Researcher: The binder covers a stretch of strands and loops where tyrosines and isoleucines lie among lysines and arginines. That surface belongs to an NlpE N-terminal domain-containing protein from Acinetobacter.

The target sequence: MNNKICALSIAVISLLSLQPTYSYAMDINHKPILDTNHTAENSLDWFGEYIGTQTCKNCRSIETTLILNENKTYRLKETYIYANNHKKTIVSKGNFKFNTEHTSIITLNIYGKKRLFFIGENTATPLNTKGKNIKGATALKKMS

The starting design, an 85-residue minibinder: QLESFSREEFLSLFESFLDQFSEGEEDDEEYETGKPINVNGITISAENVALMPRLFFYLMTGEDEDEEEEAEKLIEELIRRLKQQ

This is the structural model for those sequences.
């Protein structure tokens, strides 16, 4: 059986997998729960442009620009870089909100798939759909 | 005969969709899902169009077994829906 769903030729030469292996100082923004007045939304300068690289399951990497606007809209530009150096750029736009239970996490809904980011000081870190860290992920850094 | 919209044929169709999917990056960058599209001579109805980008994002950004399972369910659903066209 040929298990190449992603072996569609768009996937697949993980030999050139240039995973970002930078283990980074975690943005452990686990501020004391006692301080509900210091949420990311009201305490951080979160609107702006975040740039960085995301891990990619079936490509080499995803160059990423995430813009968060003060009116709670976003623009997410992702350039998927494949092992053969082909690139595909996809832009998504919409509204986001800060989660009420995990107040540093924002949720985007892109074609029905939730995309979560942890908002820290000048950082936006991608999370999986369960709100957990992604192995090998690094934070997007706010540029302005 | 009957068939035969196989998994391999769907994956080939999906690959061709991806080539079109990234073409809308200029001023109106978000992919429009309210109208049918044609990919390799196959029309994908408006009601099915949004599922194609969703599958792409599960395949590229999914990180665990549950997300892989969602991708497989979506493939099966898309094959079923496209056979009905």
């Amino acid at each position: 059986m040929n298990n190449k769903i992603c072996a569609l030729s768009i996937a697949v030469i993980s030999l050139l997998s240039l995973q970002p292996t930078y283990s980074y100082a975690m943005d452990i923004n686990h501020k004391p729960i006692l301080d509900t007045n210091h949420t990311a939304e009201n305490s951080l300068d979160w609107f702006g442009e975040y740039i960085g690289t995301q891990t990619c399951k079936n490509c080499r990497s995803i160059e990423t620009t995430l813009i968060l606007n003060e009116n709670k809209t976003y623009r997410l530009k992702e350039t998927y870089i494949y092992a053969n150096n082909h690139k595909k750029t996809i832009v998504s736009k919409g509204n986001f909100k800060f989660n009420t239970e995990h107040t540093s996490i924002i949720t985007l809904n892109i074609y029905g798939k939730k995309r979560l980011f942890f908002i820290g000081e000048n950082t936006a870190t991608p999370l999986n759909t369960k709100g957990k860290n992604i192995k090998g992920a690094t934070a997007l850094k706010k540029m302005s | 005969q009957l068939e035969s919209f196989s998994r391999e044929e769907f994956l080939s169709l999906f690959e061709s969709f991806l080539d079109q999917f990234s073409e809308g990056e200029e001023d109106d960058e978000e992919y429009e899902t309210g109208k049918p599209i044609n990919v390799n001579g196959i029309t994908i109805s408006a009601e099915n169009v949004a599922l194609m980008p969703r599958l792409f994002f599960y395949l590229m950004t999914g990180e665990d077994e549950d997300e892989e399972e969602e991708a497989e369910k979506l493939i099966e659903e898309l094959i079923r829906r496209l056979k009905q066209q």

How do they fit together?

Modeller: The binder's second helix lies against target Y80, I90, I110 and Y111, while acidic side chains around it pair with target K57, K88, K113 and K130. All structures and effects here come from computed predictions, not measurements.

Researcher: Take T33M, T61M, D66Q and E68Q. Binder T33 touches target Y111, T61 hydrogen-bonds to target K113, and D66 and E68 form salt bridges with target K130 and K57. True or false: these edits would boost affinity.

Modeller: False; predicted affinity drops sharply, so the starting design stays. The mutant cannot be placed reliably on the target. Neutralizing acids that face lysines may contribute, but no single edit can be blamed.

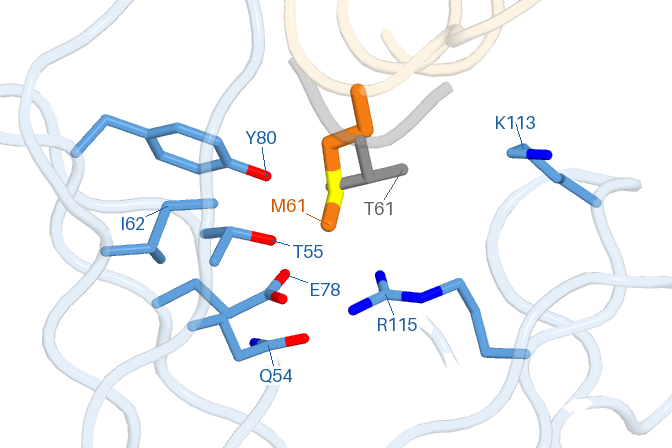
T61M near target Y80, K113 and R115, with the old side chain gray, the new one orange and target residues blue. Dashes in these pictures mark polar contacts in a single prediction; the discussion ignores those that don't recur across predictions.

Researcher: Next come E25L, A50W, R54N and E72M. Binder E25 and E72 have no lasting contacts, A50 grazes target Y111, and R54 hydrogen-bonds to that tyrosine's backbone. Should I worry about binding?

Modeller: Yes, it is predicted to worsen, and the edits are dropped. The binder shifts, with W50 against target Y111 and N54 against target K113 and R115. Losing the arginine's bond may outweigh these contacts, though the edits are not separated here.

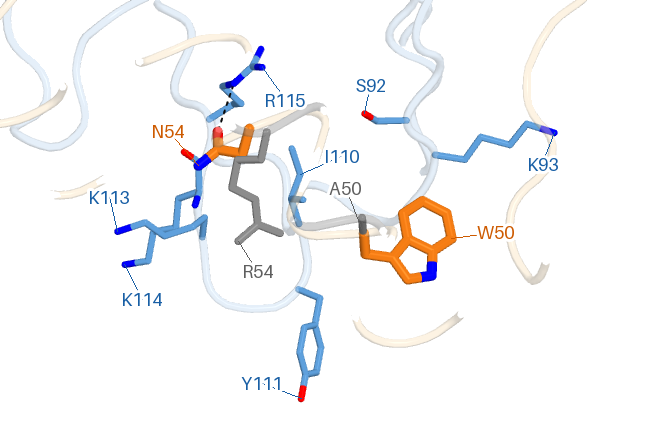
R54N and A50W near target Y111, K113 and R115, with the old binder laid onto the new pose.

Researcher: Binder F57, in the second helix, rests on target I90, I110 and Y111. Describe the change in predicted affinity from F57L.

Modeller: It rises, making this the best design so far. Leucine keeps target I110 and Y111 and trades I90 for Y80. In the adjusted pose, binder T61 also reaches target Y80, and the backbone of binder D28 bonds to target R75. A smaller hydrophobic side chain probably lets the helix settle better.

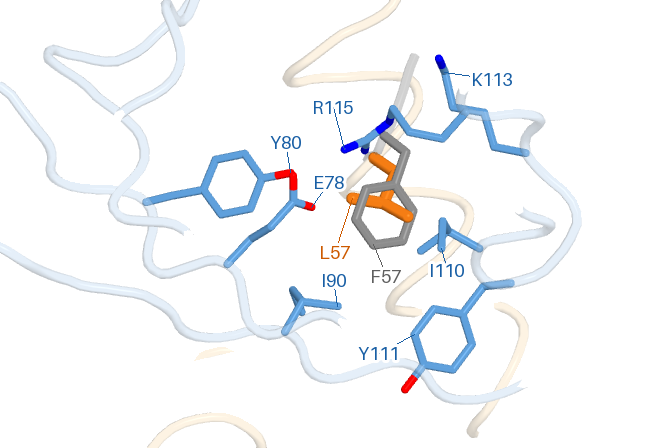
F57L among target Y80, I90, I110 and Y111.

Researcher: With L57 carried forward, what happens when R54N is introduced alone? The arginine still bonds to the backbone of target Y111 and lies against Y111 and G112.

Modeller: Predicted affinity falls steeply. The asparagine only brushes target I110 and K113 through R115. The binder moves, taking P53 off target Y111 and L57 off target I110, which suggests that the long arginine anchors the helix.

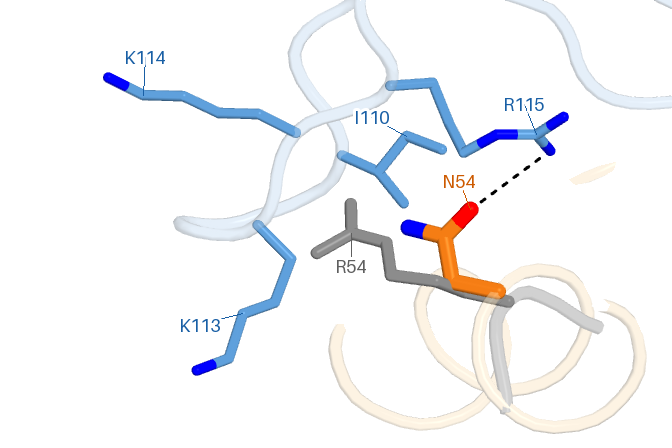
R54N near target I110, K113, K114 and R115, with the old binder laid onto the new pose.

Researcher: Consider D28Y, E29D, R54E and M60L. Binder D28 engages target R75 and K77, E29 grazes target R75, R54 holds target Y111, and M60 sits against target N58, C59 and Y80. True or false: this mutant would bind more tightly.

Modeller: False; modelled affinity goes far down, and no dependable pose emerges. Losing R54 is a likely contributor, given its replacement alone, but the other edits may add to the damage.

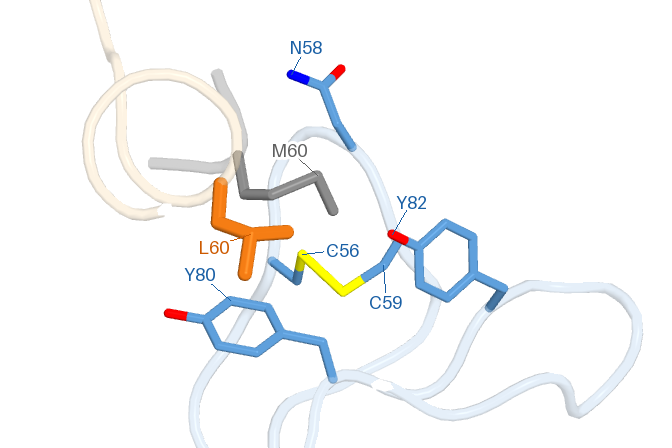
M60L near target C56, N58, C59, Y80 and Y82, with the mutant laid onto the earlier pose.

Researcher: R54F puts an aromatic ring where the arginine meets target Y111 and G112. Is that cause for concern?

Modeller: Yes, binding is predicted to be much weaker. The ring lies against target I110, K113, K114 and R115, but the binder again shifts and loses the same P53 and L57 contacts. Bulk apparently cannot replace arginine's reach and hydrogen bond, so R54 stays.

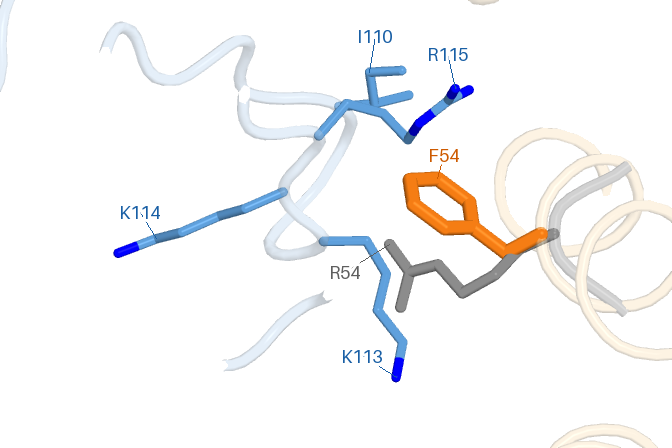
R54F beside target I110, K113, K114 and R115, with the old binder laid onto the new pose.

Researcher: Binder D28, in a loop, has a backbone hydrogen bond to target R75 and a salt bridge with target K77. Describe the effect of D28S.

Modeller: Predicted affinity holds steady, and the edit is not kept. Serine makes no persistent contact, so those loop interactions seem to add little, perhaps because water competes for exposed polar groups.

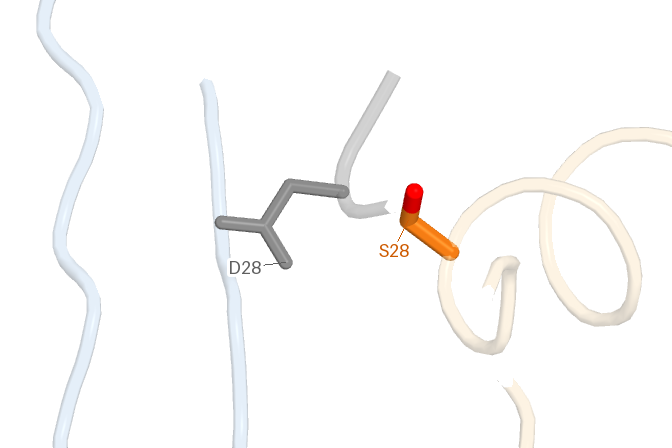
D28S, with the old binder laid onto the new pose and no target residue close enough to draw.

Researcher: In the same loop, binder E25 just brushes target T89. What happens with E25F?

Modeller: Predicted affinity falls. Yet F25 forms backbone hydrogen bonds with target T89 and V91 and leans on target I90. Binder D28 loses its bond to target R75, but that loss was tolerated in D28S, so the contacts do not explain the decline.

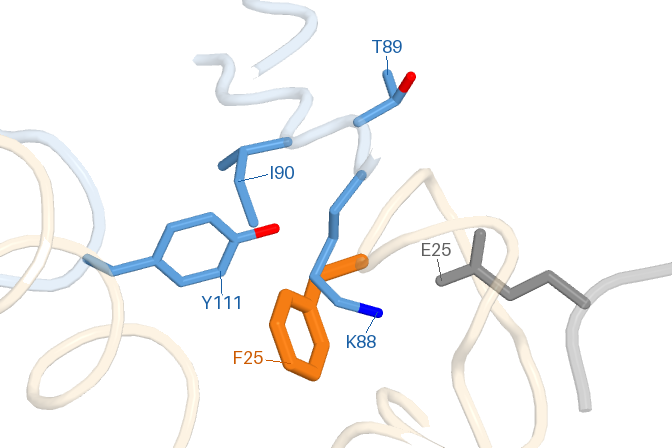
E25F near target K88, T89, I90 and Y111, with the old binder laid onto the new pose.

Researcher: Binder E15, in the first helix, has no regular partner, and E25 only grazes target T89. True or false: E15D with E25D would raise affinity.

Modeller: False; computed affinity stays about level, and neither edit is kept. D15 pairs with target K88, D25 has no lasting contact, and a shift brings binder E63 to target T129. Both edits preserve charge, and the new contacts appear to bring no net gain.

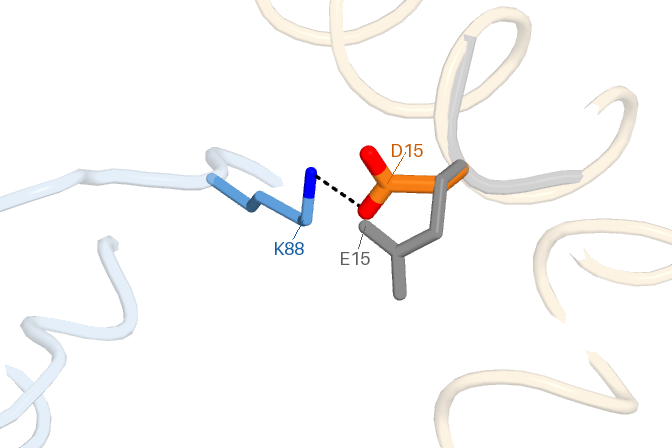
E15D beside target K88.

Researcher: M60H replaces the second-helix methionine that touches target N58, C59 and Y80. Should I be worried?

Modeller: No, predicted binding is about unchanged, and M60 stays. Histidine keeps those neighbours, adds target C56, and hydrogen-bonds to target Y82 and, backbone to backbone, to target K57. The cost of partly burying a polar ring may offset these gains.

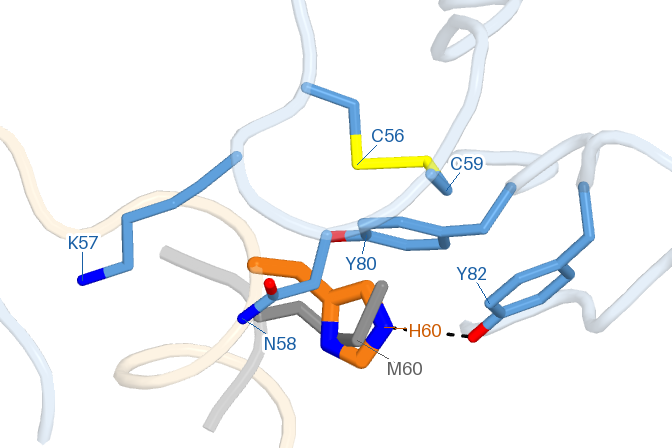
M60H among target C56, K57, N58, C59, Y80 and Y82.

Researcher: Binder L57 contacts target Y80, I110 and Y111, while E67, in the third helix, pairs with target K113. Describe the change from L57Y with E67D.

Modeller: Predicted affinity falls a long way. Y57 lies against target R115 instead, D67 has no stable partner, and binder T61 loses target Y80 and K113 as the pose moves. A large, polar-tipped ring may fit poorly where leucine outdid phenylalanine, though this mutant cannot separate the edits.

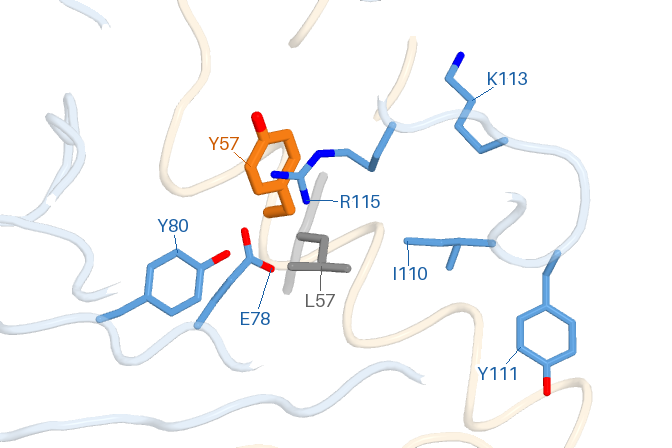
L57Y near target Y80, I110, Y111 and R115.

Researcher: Back in the loop, binder D28 engages target R75 and K77. What happens when D28E lengthens that acid?

Modeller: Predicted affinity holds steady, and D28 stays. E28 forms a salt bridge with target R75 in place of the earlier contacts. As with serine, the position seems tolerant.

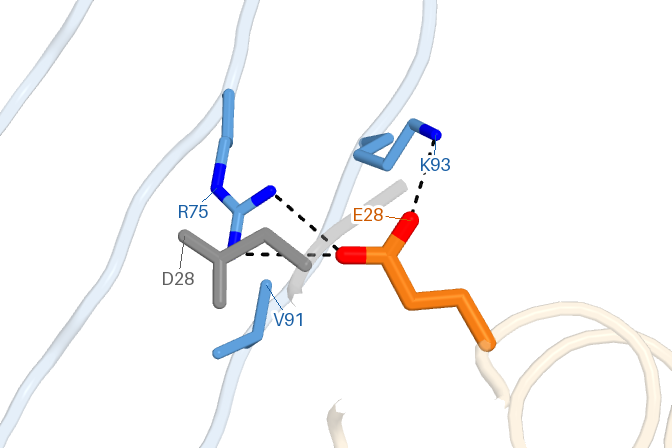
D28E near target R75, V91 and K93, with the old binder laid onto the new pose.

Researcher: Take S4N, S22A, P53V and T61L. Binder S4 has no steady partner, S22 touches target K88, P53 touches target Y111, and T61 meets target Y80 and bonds to target K113. True or false: these edits would boost affinity.

Modeller: True, predicted affinity goes up, and all four join F57L in the best design so far. N4 remains unengaged, A22 makes a backbone hydrogen bond with target T89, V53 spans target I90 and Y111, and L61 rests on target R115. Broader hydrophobic coverage and backbone pairing could both help, but no single edit can take the credit.

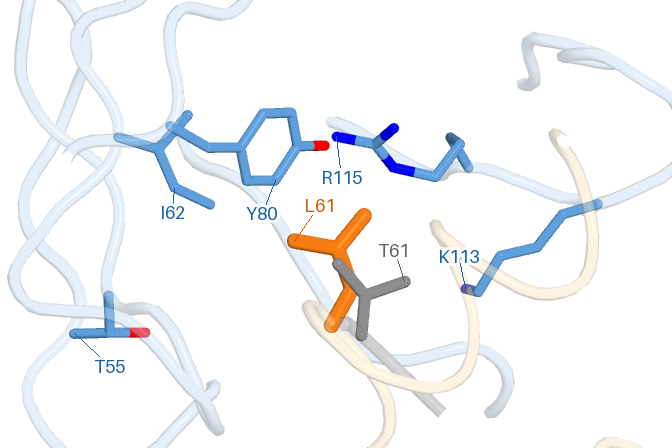
T61L near target Y80, K113 and R115.

Researcher: Now Q20R, E26I, V53A and D66E. Binder Q20 has no lasting contact, E26 skims target R75, K77 and V91, V53 covers target I90 and Y111, and D66 grazes target K130. Should these worry me?

Modeller: Yes, binding is predicted to weaken. R20 and I26 find no steady partners, E66 pairs with target K130, and A53 keeps only target Y111. The pose shifts, and binder F56 loses target K88. Alanine may be too short, although its effect is not isolated.

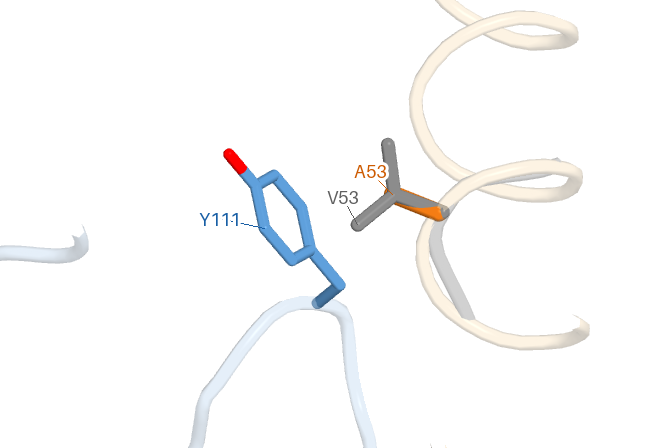
V53A beside target Y111, with the old binder laid onto the new pose.

Researcher: Binder D19 has a salt bridge with target K88, and the backbone of L59 bonds to target N58. Describe the effect of D19G with L59M.

Modeller: Predicted affinity falls. M59 retains the backbone bond, but G19 hardly reaches target K88, and binder F56 slips off that lysine. Glycine removes a charge and can loosen a helix, making it the likelier, though unproven, cause.

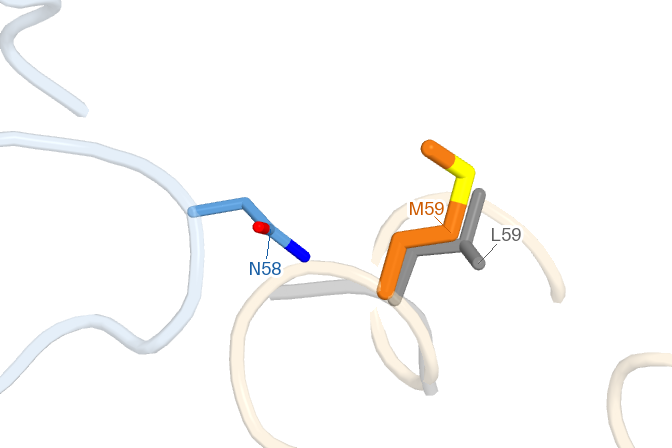
L59M beside target N58.

Researcher: Binder A22 pairs with the backbone of target T89, and V53 touches target I90 and Y111. What happens when A22S and V53P restore the starting residues?

Modeller: Computed affinity falls, so A22 and V53 stay. S22 returns to target K88 without the backbone bond, and P53 reaches only target Y111. At least one of these positions evidently contributes to the earlier gain.

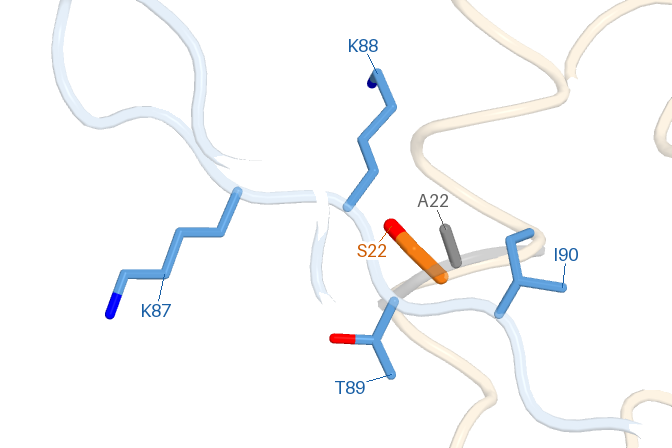
A22S near target K87, K88, T89 and I90.

Researcher: Binder F56 lies against target Y80, K88 and I90, and E67 pairs with target K113. True or false: F56Y with E67D would boost affinity.

Modeller: True, predicted affinity goes up, and both are kept. Y56 preserves the ring's contacts and adds a hydrogen bond to target Y82, while D67 gives up the salt bridge. The new bond plausibly helps, though neither edit is tested alone. E67D is tolerated here, which points toward L57Y in the earlier steep loss.

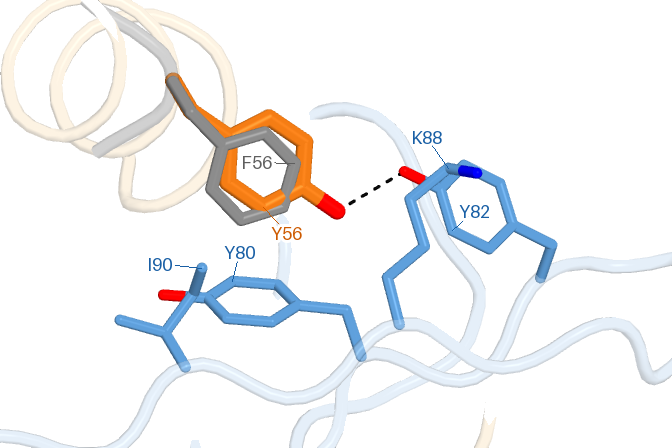
F56Y among target Y80, Y82, K88 and I90.

Researcher: Which design is best overall?

Modeller: That last mutant, which carries S4N, S22A, P53V, F56Y, F57L, T61L and E67D. It is predicted to bind far better than the start, with a confidently modelled interface.

Its sequence: QLENFSREEFLSLFESFLDQFAEGEEDDEEYETGKPINVNGITISAENVALMVRLYLYLMLGEDEDDEEEAEKLIEELIRRLKQQ

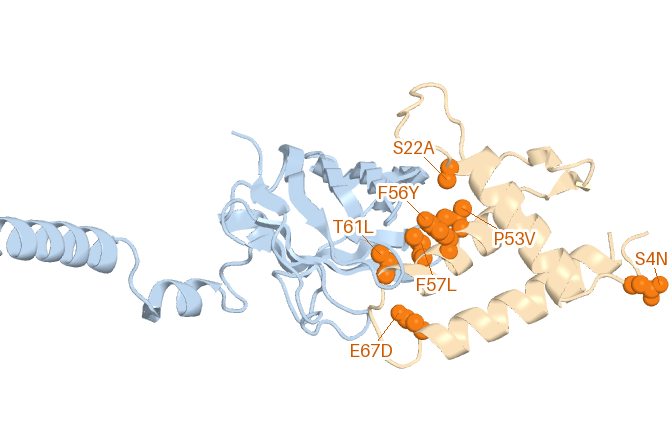
The whole final complex, with the target pale blue, the binder pale orange and side chains that differ from the start as orange spheres.

Researcher: What does this target want from a binder?

Modeller: The predictions favor a helix fitted to target Y80, I90, I110 and Y111. The clearest preferences on the binder are arginine at 54, reaching the backbone of target Y111, and leucine at 57. Combined edits support valine at 53, tyrosine at 56 to bond with target Y82, leucine at 61, alanine at 22, and an acid at 19 facing target K88. Binder position 60 accepts methionine or histidine, and 28 tolerates serine or either acid.

The predictions argue against replacing R54, placing aromatic rings at binder positions 25 or 57, and, less certainly, shrinking V53 or removing several acids that face the target's lysines.